# Substitutions in a minibinder directed at Caloramator FliT

The target was the flagellar protein FliT from Caloramator.

Target sequence: MDAFDILAQYKNISLEILKALSDDEFDNLDTLLDKRQALIDILNNKNKNQIKKIIEDLNLLELETKIQNLLNEKLQSLRNQLKNFNEKKSAAKAYTNKENLDSIFLNKKF

Starting minibinder: MNLEDLSSAELYYLAKEAIESGDPDASRIVSRVMQEMRRRQRRPARRLAALASGAAGRRRAAQ

Predicted complex (target, then binder):
Amino acid sequence: MDAFDILAQYKNISLEILKALSDDEFDNLDTLLDKRQALIDILNNKNKNQIKKIIEDLNLLELETKIQNLLNEKLQSLRNQLKNFNEKKSAAKAYTNKENLDSIFLNKKF
Amino acid sequence: MNLEDLSSAELYYLAKEAIESGDPDASRIVSRVMQEMRRRQRRPARRLAALASGAAGRRRAAQ
């Protein structure tokens, strides 16, 4: 398989990952990441300069940075939600007990 | 339960449910979910970055 064909597919999958993250669609994310890993694993290292040039020409590192930033944004949103909840919980802490112990596992095991 | 066994969708949902339910372990759960999801994204990215540098991850790990 040609190195350009492999890296062009890597680019297309990277665009799919960006769209999935933008849409908050995580169902296929693992499959897309695994496909990218499989493509990288079959690259022939004998043509290092050619591979480097193709990566640059397709802007794959820029796409990778966009994916990392968008994922971090989604994850940081979780951290911010936790922080806001903890501020509310501290205000009410003297009033309530640990009443919500197993709700997560009940939902997951369904 | 090992978080590595969950899908990325299940991880994200687990973190959101822990926050919204007021789980006393929510901080630990969120931190572990973030770590695992970042780990999954970084694996092919590290290989791509090594290929872009021309190093392929060799000879420079001596230090």
């Amino acid at each position: 398989m040609d190195a350009f064909d492999i890296l062009a597919q890597y680019k297309n999958i990277s665009l799919e990952i960006l769209k999935a993250l933008s849409d908050d669609e995580f169902d296929n994310l693992d499959t897309l990441l695994d496909k990218r890993q499989a493509l990288i694993d079959i690259l022939n290292n004998k043509n290092k300069n050619q591979i480097k040039k193709i990566i640059e020409d397709l802007n794959l590192l820029e796409l990778e940075t966009k994916i990392q930033n968008l994922l971090n944004e989604k994850l940081q949103s979780l951290r911010n939600q936790l922080k806001n909840f903890n501020e509310k919980k501290s205000a009410a802490k003297a009033y309530t007990n640990k009443e919500n112990l197993d709700s997560i596992f009940l939902n997951k095991k369904f | 339960m090992n978080l590595e066994d969950l899908s990325s969708a299940e991880l994200y949902y687990l973190a959101k449910e822990a926050i919204e339910s007021g789980d006393p372990d929510a901080s630990r759960i969120v931190s572990r979910v973030m770590q695992e999801m970042r780990r999954r994204q970084r694996r092919p990215a590290r290989r791509l970055a090594a290929l872009a540098s021309g190093a392929a991850g060799r000879r420079r790990a001596a230090q």

All structures and effects on binding were predicted by evaluating computer-generated interfaces, and none was measured.

## Glu10Gln + Leu48Glu

Binder Glu10 had no lasting contact with the target, while Leu48 sat against target Tyr10, Ile55, Leu60 and Leu61. The mutant was predicted to bind far less strongly than its parent, the starting design, and was discarded. No reliable bound arrangement emerged, plausibly because a carboxylate is costly to bury in that largely hydrophobic pocket.

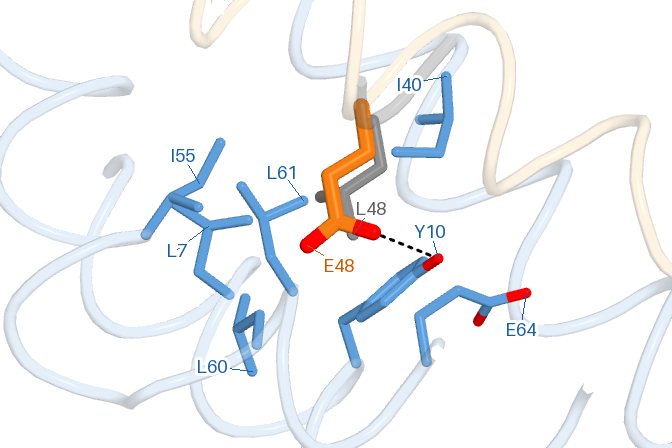
Leu48Glu near target Tyr10, Ile55, Leu60 and Leu61, with the old side chain gray, the new one orange and target residues blue. Here and below, any dashes link polar atoms that lie close in one sampled model; the text follows the consensus of the predictions, so the two can differ.

## Tyr12Arg + Ser27Glu + Leu48Phe + Ala56Pro

Binder Tyr12 lay against target Phe26 and Leu78, and Leu48 occupied the hydrophobic pocket. Ser27 and Ala56 grazed target Leu82 and Lys48, respectively. Together, these substitutions were predicted to benefit binding, and the mutant became the parent.

Arg12 kept target Phe26 and formed a salt bridge with Asp24, Glu27 rested on target Leu82, and Pro56 made no lasting contact. Phe48 exchanged target Leu61 for Leu7, Ile40 and Glu64. The ion pair and the fuller pocket may each have helped, but neither was tested alone.

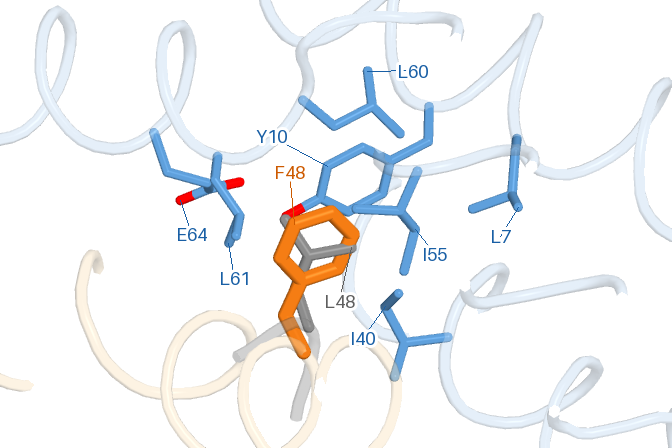
Leu48Phe among target Leu7, Tyr10, Ile40, Ile55, Leu60 and Glu64.

## Pro44Val + Gly57Ile

Binder Pro44 only brushed target Tyr10, Arg36 and Gln37, and loop residue Gly57 had no regular partner. In this mutant, the modelled interaction was strengthened, and both substitutions were carried forward. Val44 settled against target Arg36, while Ile57 remained free. Removing a proline may have steadied the binder's second helix.

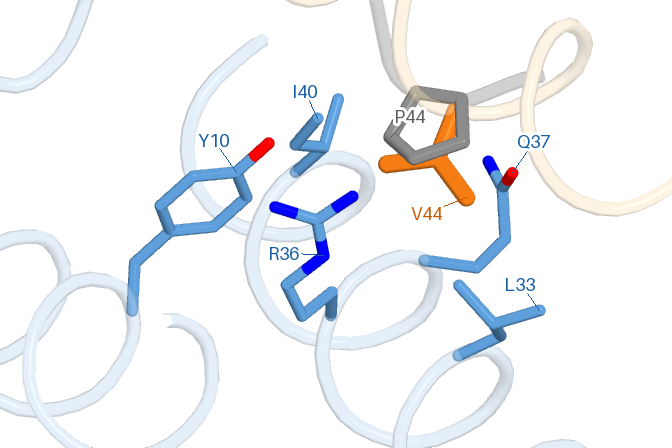
Pro44Val beside target Leu33, Arg36 and Gln37.

## Ile19Leu + Ser31Leu

Binder Ile19 contacted target Gln81, Leu82 and Phe85, and Ser31 hydrogen-bonded to target Arg79. The mutant was expected to bind less strongly than the parent, which was retained. Leu19 kept the same partners, whereas Leu31 touched target Leu82 instead of Arg79. The lost hydrogen bond was a possible cause, although the altered branching at position 19 could also have mattered.

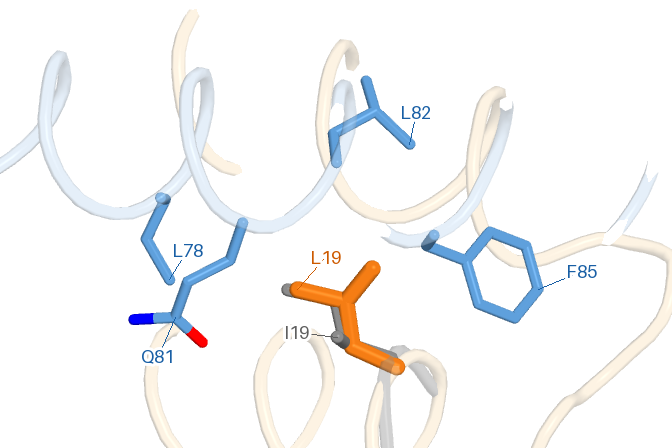
Ile19Leu near target Gln81, Leu82 and Phe85, with the old binder overlaid on the new pose.

## Arg40Gln + Arg43Lys + Leu51Trp + Ala52Glu

Binder Arg40 formed a salt bridge with target Asp30, and Arg43 grazed target Asp34 and Gln37. Leu51 rested on target Ile40, and Ala52 on target Ile55 and Leu61. This combination was predicted to be highly detrimental and was not kept.

Gln40 hydrogen-bonded to target Asp30 and touched Leu29 and Leu33, while Lys43 paired with target Asp34. Trp51 spread across target Leu7, Tyr10, Ile40 and Ile55, but Glu52 only skimmed Leu61. The binder moved, and its Ser8 lost hold of target Leu29 and Asp30. Added bulk, a charge beside hydrophobic residues or the loss of the Arg40 ion pair could each have been responsible.

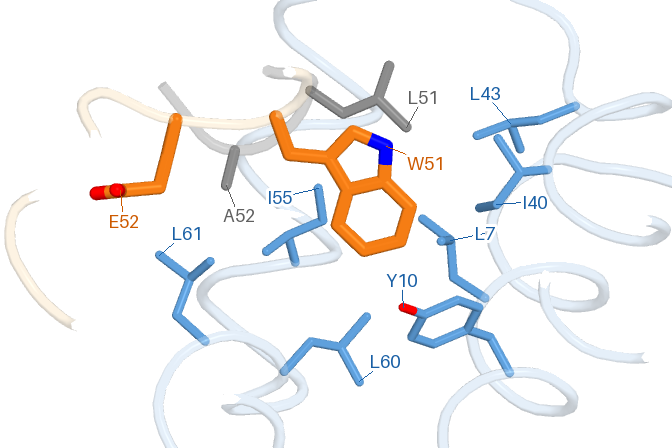
Leu51Trp + Ala52Glu near target Leu7, Tyr10, Ile40, Ile55 and Leu61.

## Ser8Asn + Arg47Tyr

Binder Ser8 touched target Phe26 and Leu29 and hydrogen-bonded to Asp30. Arg47 lay on target Ile40 and formed a salt bridge with Asp41. The computed interaction was weakened in this mutant, so the parent stood.

In a shifted complex, Asn8 kept the bonds to target Asp30 but left Phe26 and Leu29. Tyr47 stayed on target Ile40 and hydrogen-bonded to Gln37 and Asp41. The new hydrogen bonds apparently did not repay the lost nonpolar contacts and ion pair.

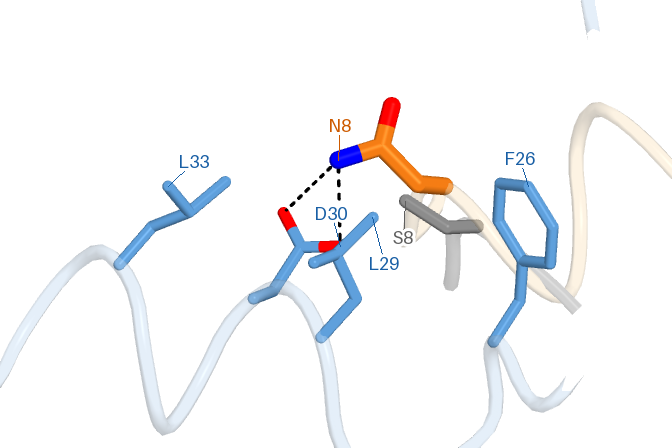
Ser8Asn near target Phe26, Leu29 and Asp30, with the old binder overlaid on the new pose.

## Arg38Met + Phe48Leu

Binder Arg38 hydrogen-bonded to target Asn72 and touched Leu75, while Phe48 met target Tyr10, Ile55, Leu60, Leu61 and Glu64. The mutant was predicted to bind about as strongly as the parent and was not adopted. Met38 retained target Leu75, and Leu48 kept all its predecessor's partners except Glu64. Hydrophobic contact thus seemed to matter more here than the bond to target Asn72.

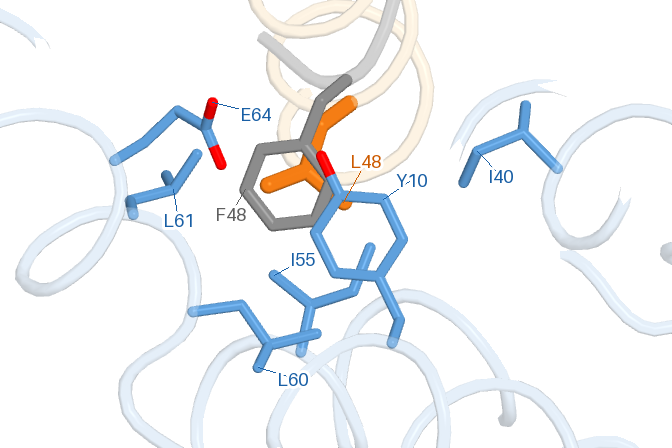
Phe48Leu among target Tyr10, Ile55, Leu60, Leu61 and Glu64.

## Ser8Trp + Met34Leu

Binder Ser8 adjoined target Phe26 and Leu29 and bonded to Asp30, while Met34 lay against target Leu75 and Arg79. Applied to the parent, this pair was predicted to improve binding, and both substitutions were carried forward.

The binder repositioned. Trp8 gave up the side-chain hydrogen bond to target Asp30 but kept the backbone one, and covered Phe26, Leu29, Asp30 and Leu71. Leu34 added target Leu78 to its partners, and binder Lys16 hydrogen-bonded to target Gln81. Greater burial of nonpolar surface probably explained the gain, though neither substitution could be credited separately.

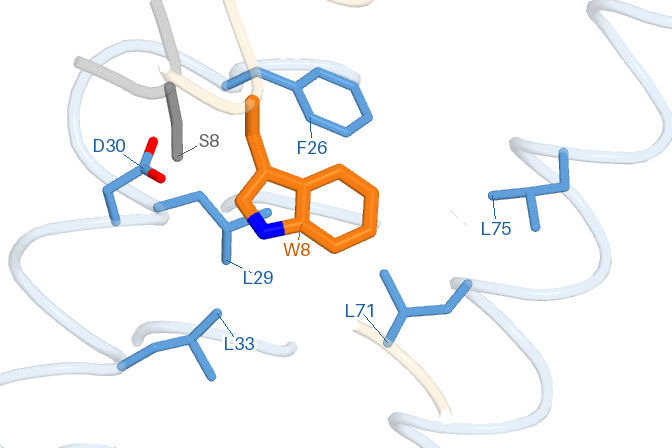
Ser8Trp among target Phe26, Leu29, Asp30 and Leu71.

## Ala9Asp + Ala45Gly

Binder Ala9 rested on target Phe26, and Ala45 grazed target Gln68. The modelled interaction was essentially preserved, and the parent was kept. Asp9 touched target Phe26 and the like-charged Asp27, while Gly45 remained marginal. Both positions probably lay at the rim, where solvent can soften charge repulsion.

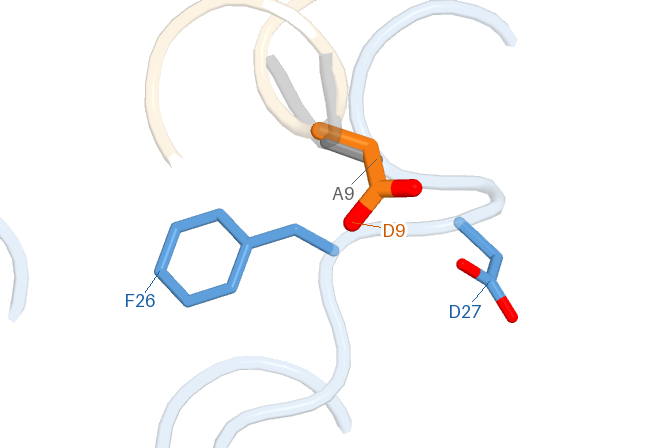
Ala9Asp beside target Phe26 and Asp27.

## Phe48Val + Arg60Gln

Binder Phe48 engaged target Tyr10, Leu60, Leu61 and Glu64, whereas Arg60 had no regular partner. The mutant was predicted to bind far less strongly and was rejected. Val48 reached only target Tyr10, binder Leu51 lost target Tyr10 and Ile55, and Gln60 stayed free. Valine was probably too short for the pocket, and its β-branching also suits helices poorly.

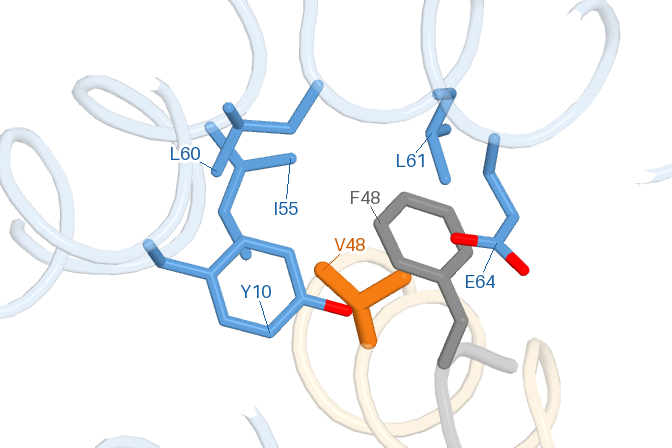
Phe48Val near target Tyr10, Leu60, Leu61 and Glu64.

## Val44Asp + Phe48Leu + Ile57Val + Arg60Pro

In this parent, binder Val44 touched target Leu33, Phe48 filled the pocket, Ile57 brushed target Asn45, and Arg60 was free. The set was predicted to be roughly neutral and was not adopted. Leu48 reproduced the phenylalanine's contacts, Asp44 and Val57 touched the target only lightly, and Pro60 had no partner. Position 44 evidently tolerated a charge, at least with the pocket occupied.

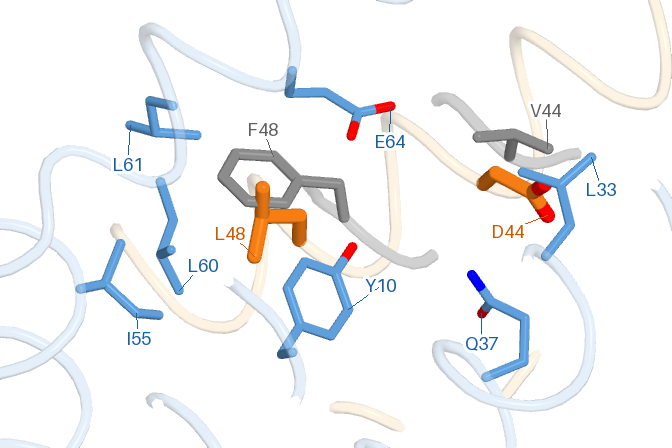
Phe48Leu + Val44Asp near target Tyr10, Leu33, Gln37, Leu60 and Leu61.

## Ser21Gly + Ile57Tyr

Binder Ser21 made no lasting contact, and Ile57 only brushed target Asn45. In the mutant, the computed interaction was largely unchanged, leaving the parent in place. Neither new residue engaged the target, so the added aromatic ring apparently had nothing to bury.

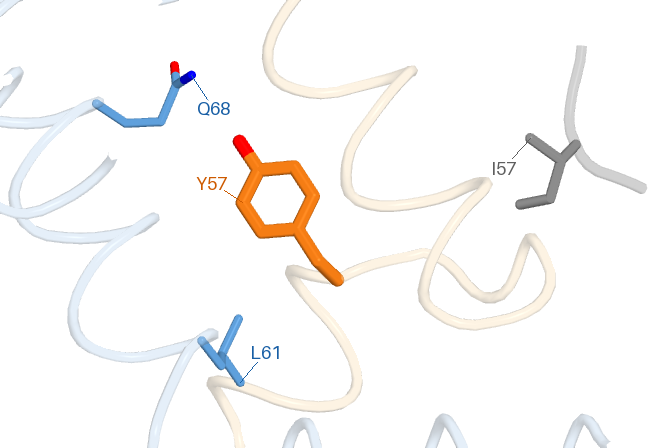
Ile57Tyr with target Leu61 and Gln68, and the old binder overlaid on the new pose.

## Tyr13Phe + Asp23Asn

Neither binder Tyr13 nor Asp23 had a regular partner on the target. The mutant was expected to bind about as strongly as the parent, which was retained. Phe13 and Asn23 also stayed clear, suggesting that the removed hydroxyl and charge contributed little.

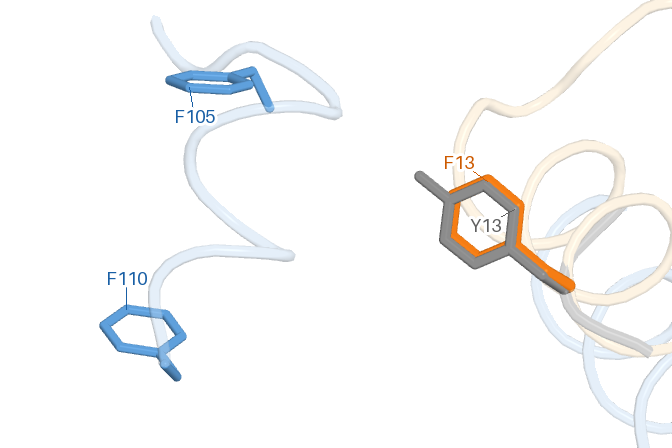
Tyr13Phe with target Phe105 and Phe110.

## Ile57Ala + Arg59Ile

In the binder's terminal loop, Ile57 grazed target Asn45 and Arg59 was unengaged. These substitutions were predicted to be about neutral and were not carried forward. Ala57 skimmed target Ile40 and Asp41, and Ile59 found no partner. A large side chain therefore seemed unnecessary at position 57.

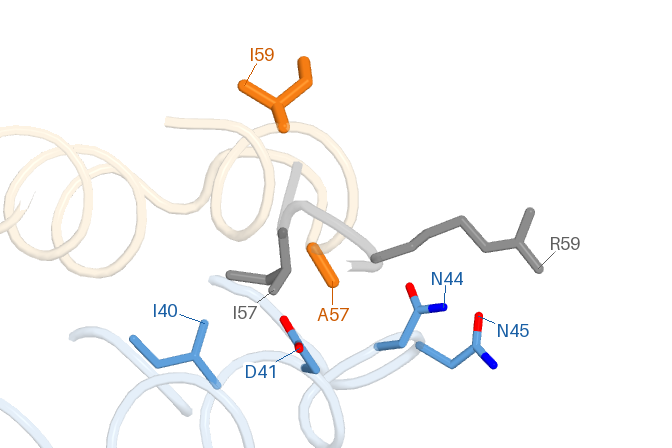
Ile57Ala + Arg59Ile with target Ile40, Asp41, Asn44 and Asn45.

## Leu14Tyr + Gly54Leu

Binder Leu14 had no lasting target contact, while the Gly54 backbone hydrogen-bonded to target Lys48. The modelled interaction was roughly preserved, and the parent remained. Neither new residue held the target, and the bond from binder Lys16 to target Gln81 also disappeared. Both hydrogen bonds thus appeared dispensable.

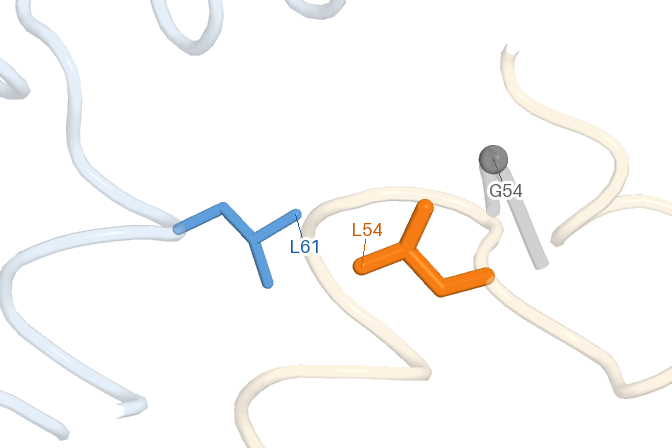
Gly54Leu with target Leu61, and the old binder overlaid on the new pose.

## Leu51Lys + Ile57Thr

Binder Leu51 lay against target Tyr10, Ile40 and Ile55, and Ile57 grazed target Asn45. The mutant was predicted to bind less strongly than the parent and was dropped. Lys51 kept target Ile40 and hydrogen-bonded to Asn45 but left Tyr10 and Ile55, while Thr57 remained marginal. Exchanging hydrophobic contact for an exposed polar bond was the likeliest cost.

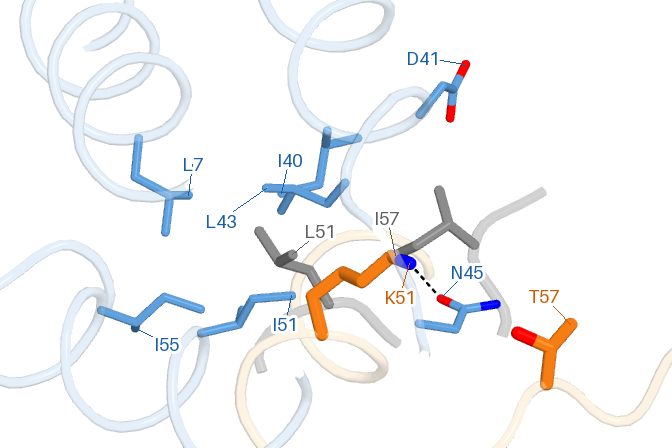
Leu51Lys + Ile57Thr near target Ile40, Asn45 and Ile55.

## Ala9Gly + Arg59Lys

Binder Ala9 touched target Phe26, and Arg59 was free. The pair was predicted to have little effect on binding, so the parent was kept. Gly9 only skimmed target Phe26, Asp27 and Asp30, and Lys59 made no lasting contact. As with Ala9Asp, the result suggested that position 9 was permissive.

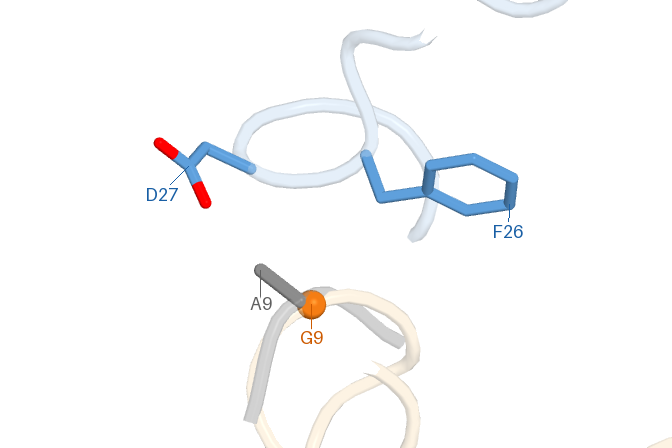
Ala9Gly beside target Phe26 and Asp27.

## Val44Glu + Phe48Asn

Binder Val44 rested on target Leu33, and Phe48 met target Tyr10, Leu60, Leu61 and Glu64. In this mutant, the computed interaction was weakened, and neither substitution was kept.

Glu44 retained target Leu33 and formed a salt bridge with Arg36. Asn48 hydrogen-bonded to target Tyr10 and Glu64 but lost Leu60 and Leu61. Since an acidic residue had been tolerated at position 44, the poorly filled pocket was the more probable cause.

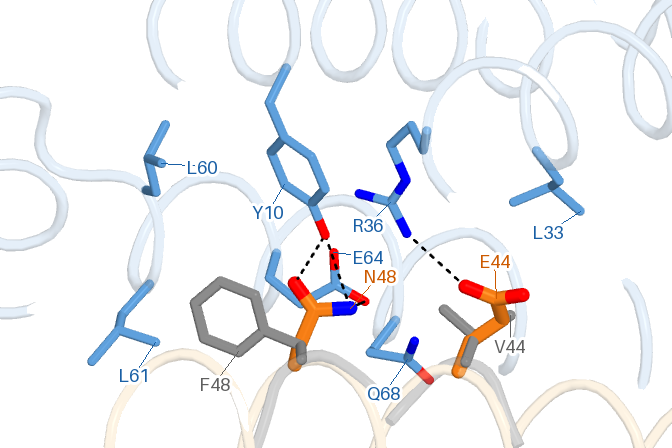
Phe48Asn + Val44Glu near target Tyr10, Leu33, Arg36, Leu60, Leu61 and Glu64.

## Phe48Leu + Ile57Leu

Binder Phe48 occupied the pocket at target Tyr10, Leu60, Leu61 and Glu64, and Ile57 brushed target Asn45. The mutant was predicted to bind less strongly than the parent and was set aside.

Leu48 kept those partners and added target Ile55, while Leu57 was unengaged. Binder Leu51 lost target Tyr10 and Ile55, which may have contributed. Because Phe48Leu had been tolerated in other combinations, however, the contacts did not fully explain the decline.

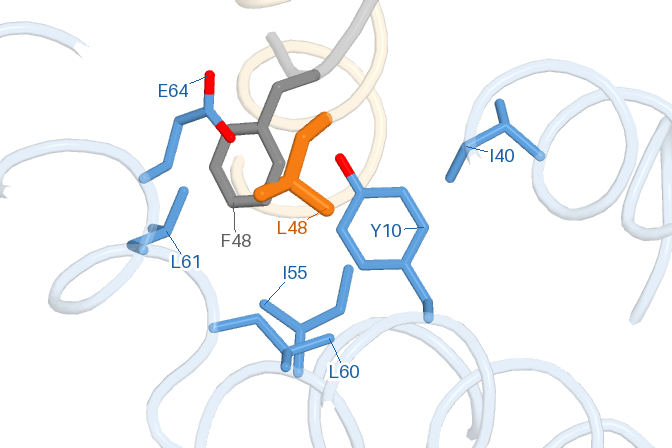
Phe48Leu among target Tyr10, Ile55, Leu60, Leu61 and Glu64.

## The final design and the target's preferences

The best design was the Ser8Trp + Met34Leu mutant, which also carried Tyr12Arg + Ser27Glu + Pro44Val + Leu48Phe + Ala56Pro + Gly57Ile. It was predicted to bind far more strongly than the starting design, and its interface was modelled with confidence.

Final sequence: MNLEDLSWAELRYLAKEAIESGDPDAERIVSRVLQEMRRRQRRVARRFAALASGAPIRRRAAQ

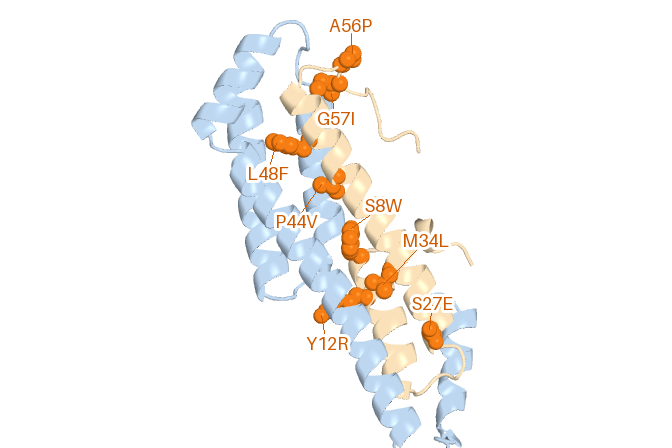
The final complex, with the target pale blue, the binder pale orange and side chains that differ from the start as orange spheres.

Overall, the predictions favored hydrophobic anchors spread along the target's helices. Binder position 48 called for a large nonpolar residue against target Tyr10, Leu60 and Leu61, with phenylalanine the safest choice and leucine usually adequate. Leu51 extended this patch to target Ile40 and Ile55. Tryptophan suited position 8, over target Phe26, Leu29 and Leu71, while binder Ile19, Leu34 and Met37 covered the stretch from target Leu75 to Phe85.

The favored design also paired binder Arg12 and Arg40 with target Asp24 and Asp30, and placed Gln41 to hydrogen-bond with target Gln68 and Asn72. Binder positions 9, 13, 14 and 45 and much of the terminal loop appeared tolerant. Since the substitutions came in groups, these individual preferences remained inferences.

The predictions argued against short, polar or charged residues at position 48, against lysine or tryptophan at 51, and more tentatively against asparagine at 8, proline at 44 and leucine at 31. Above all, they disfavored giving up hydrophobic contact in exchange for new hydrogen bonds.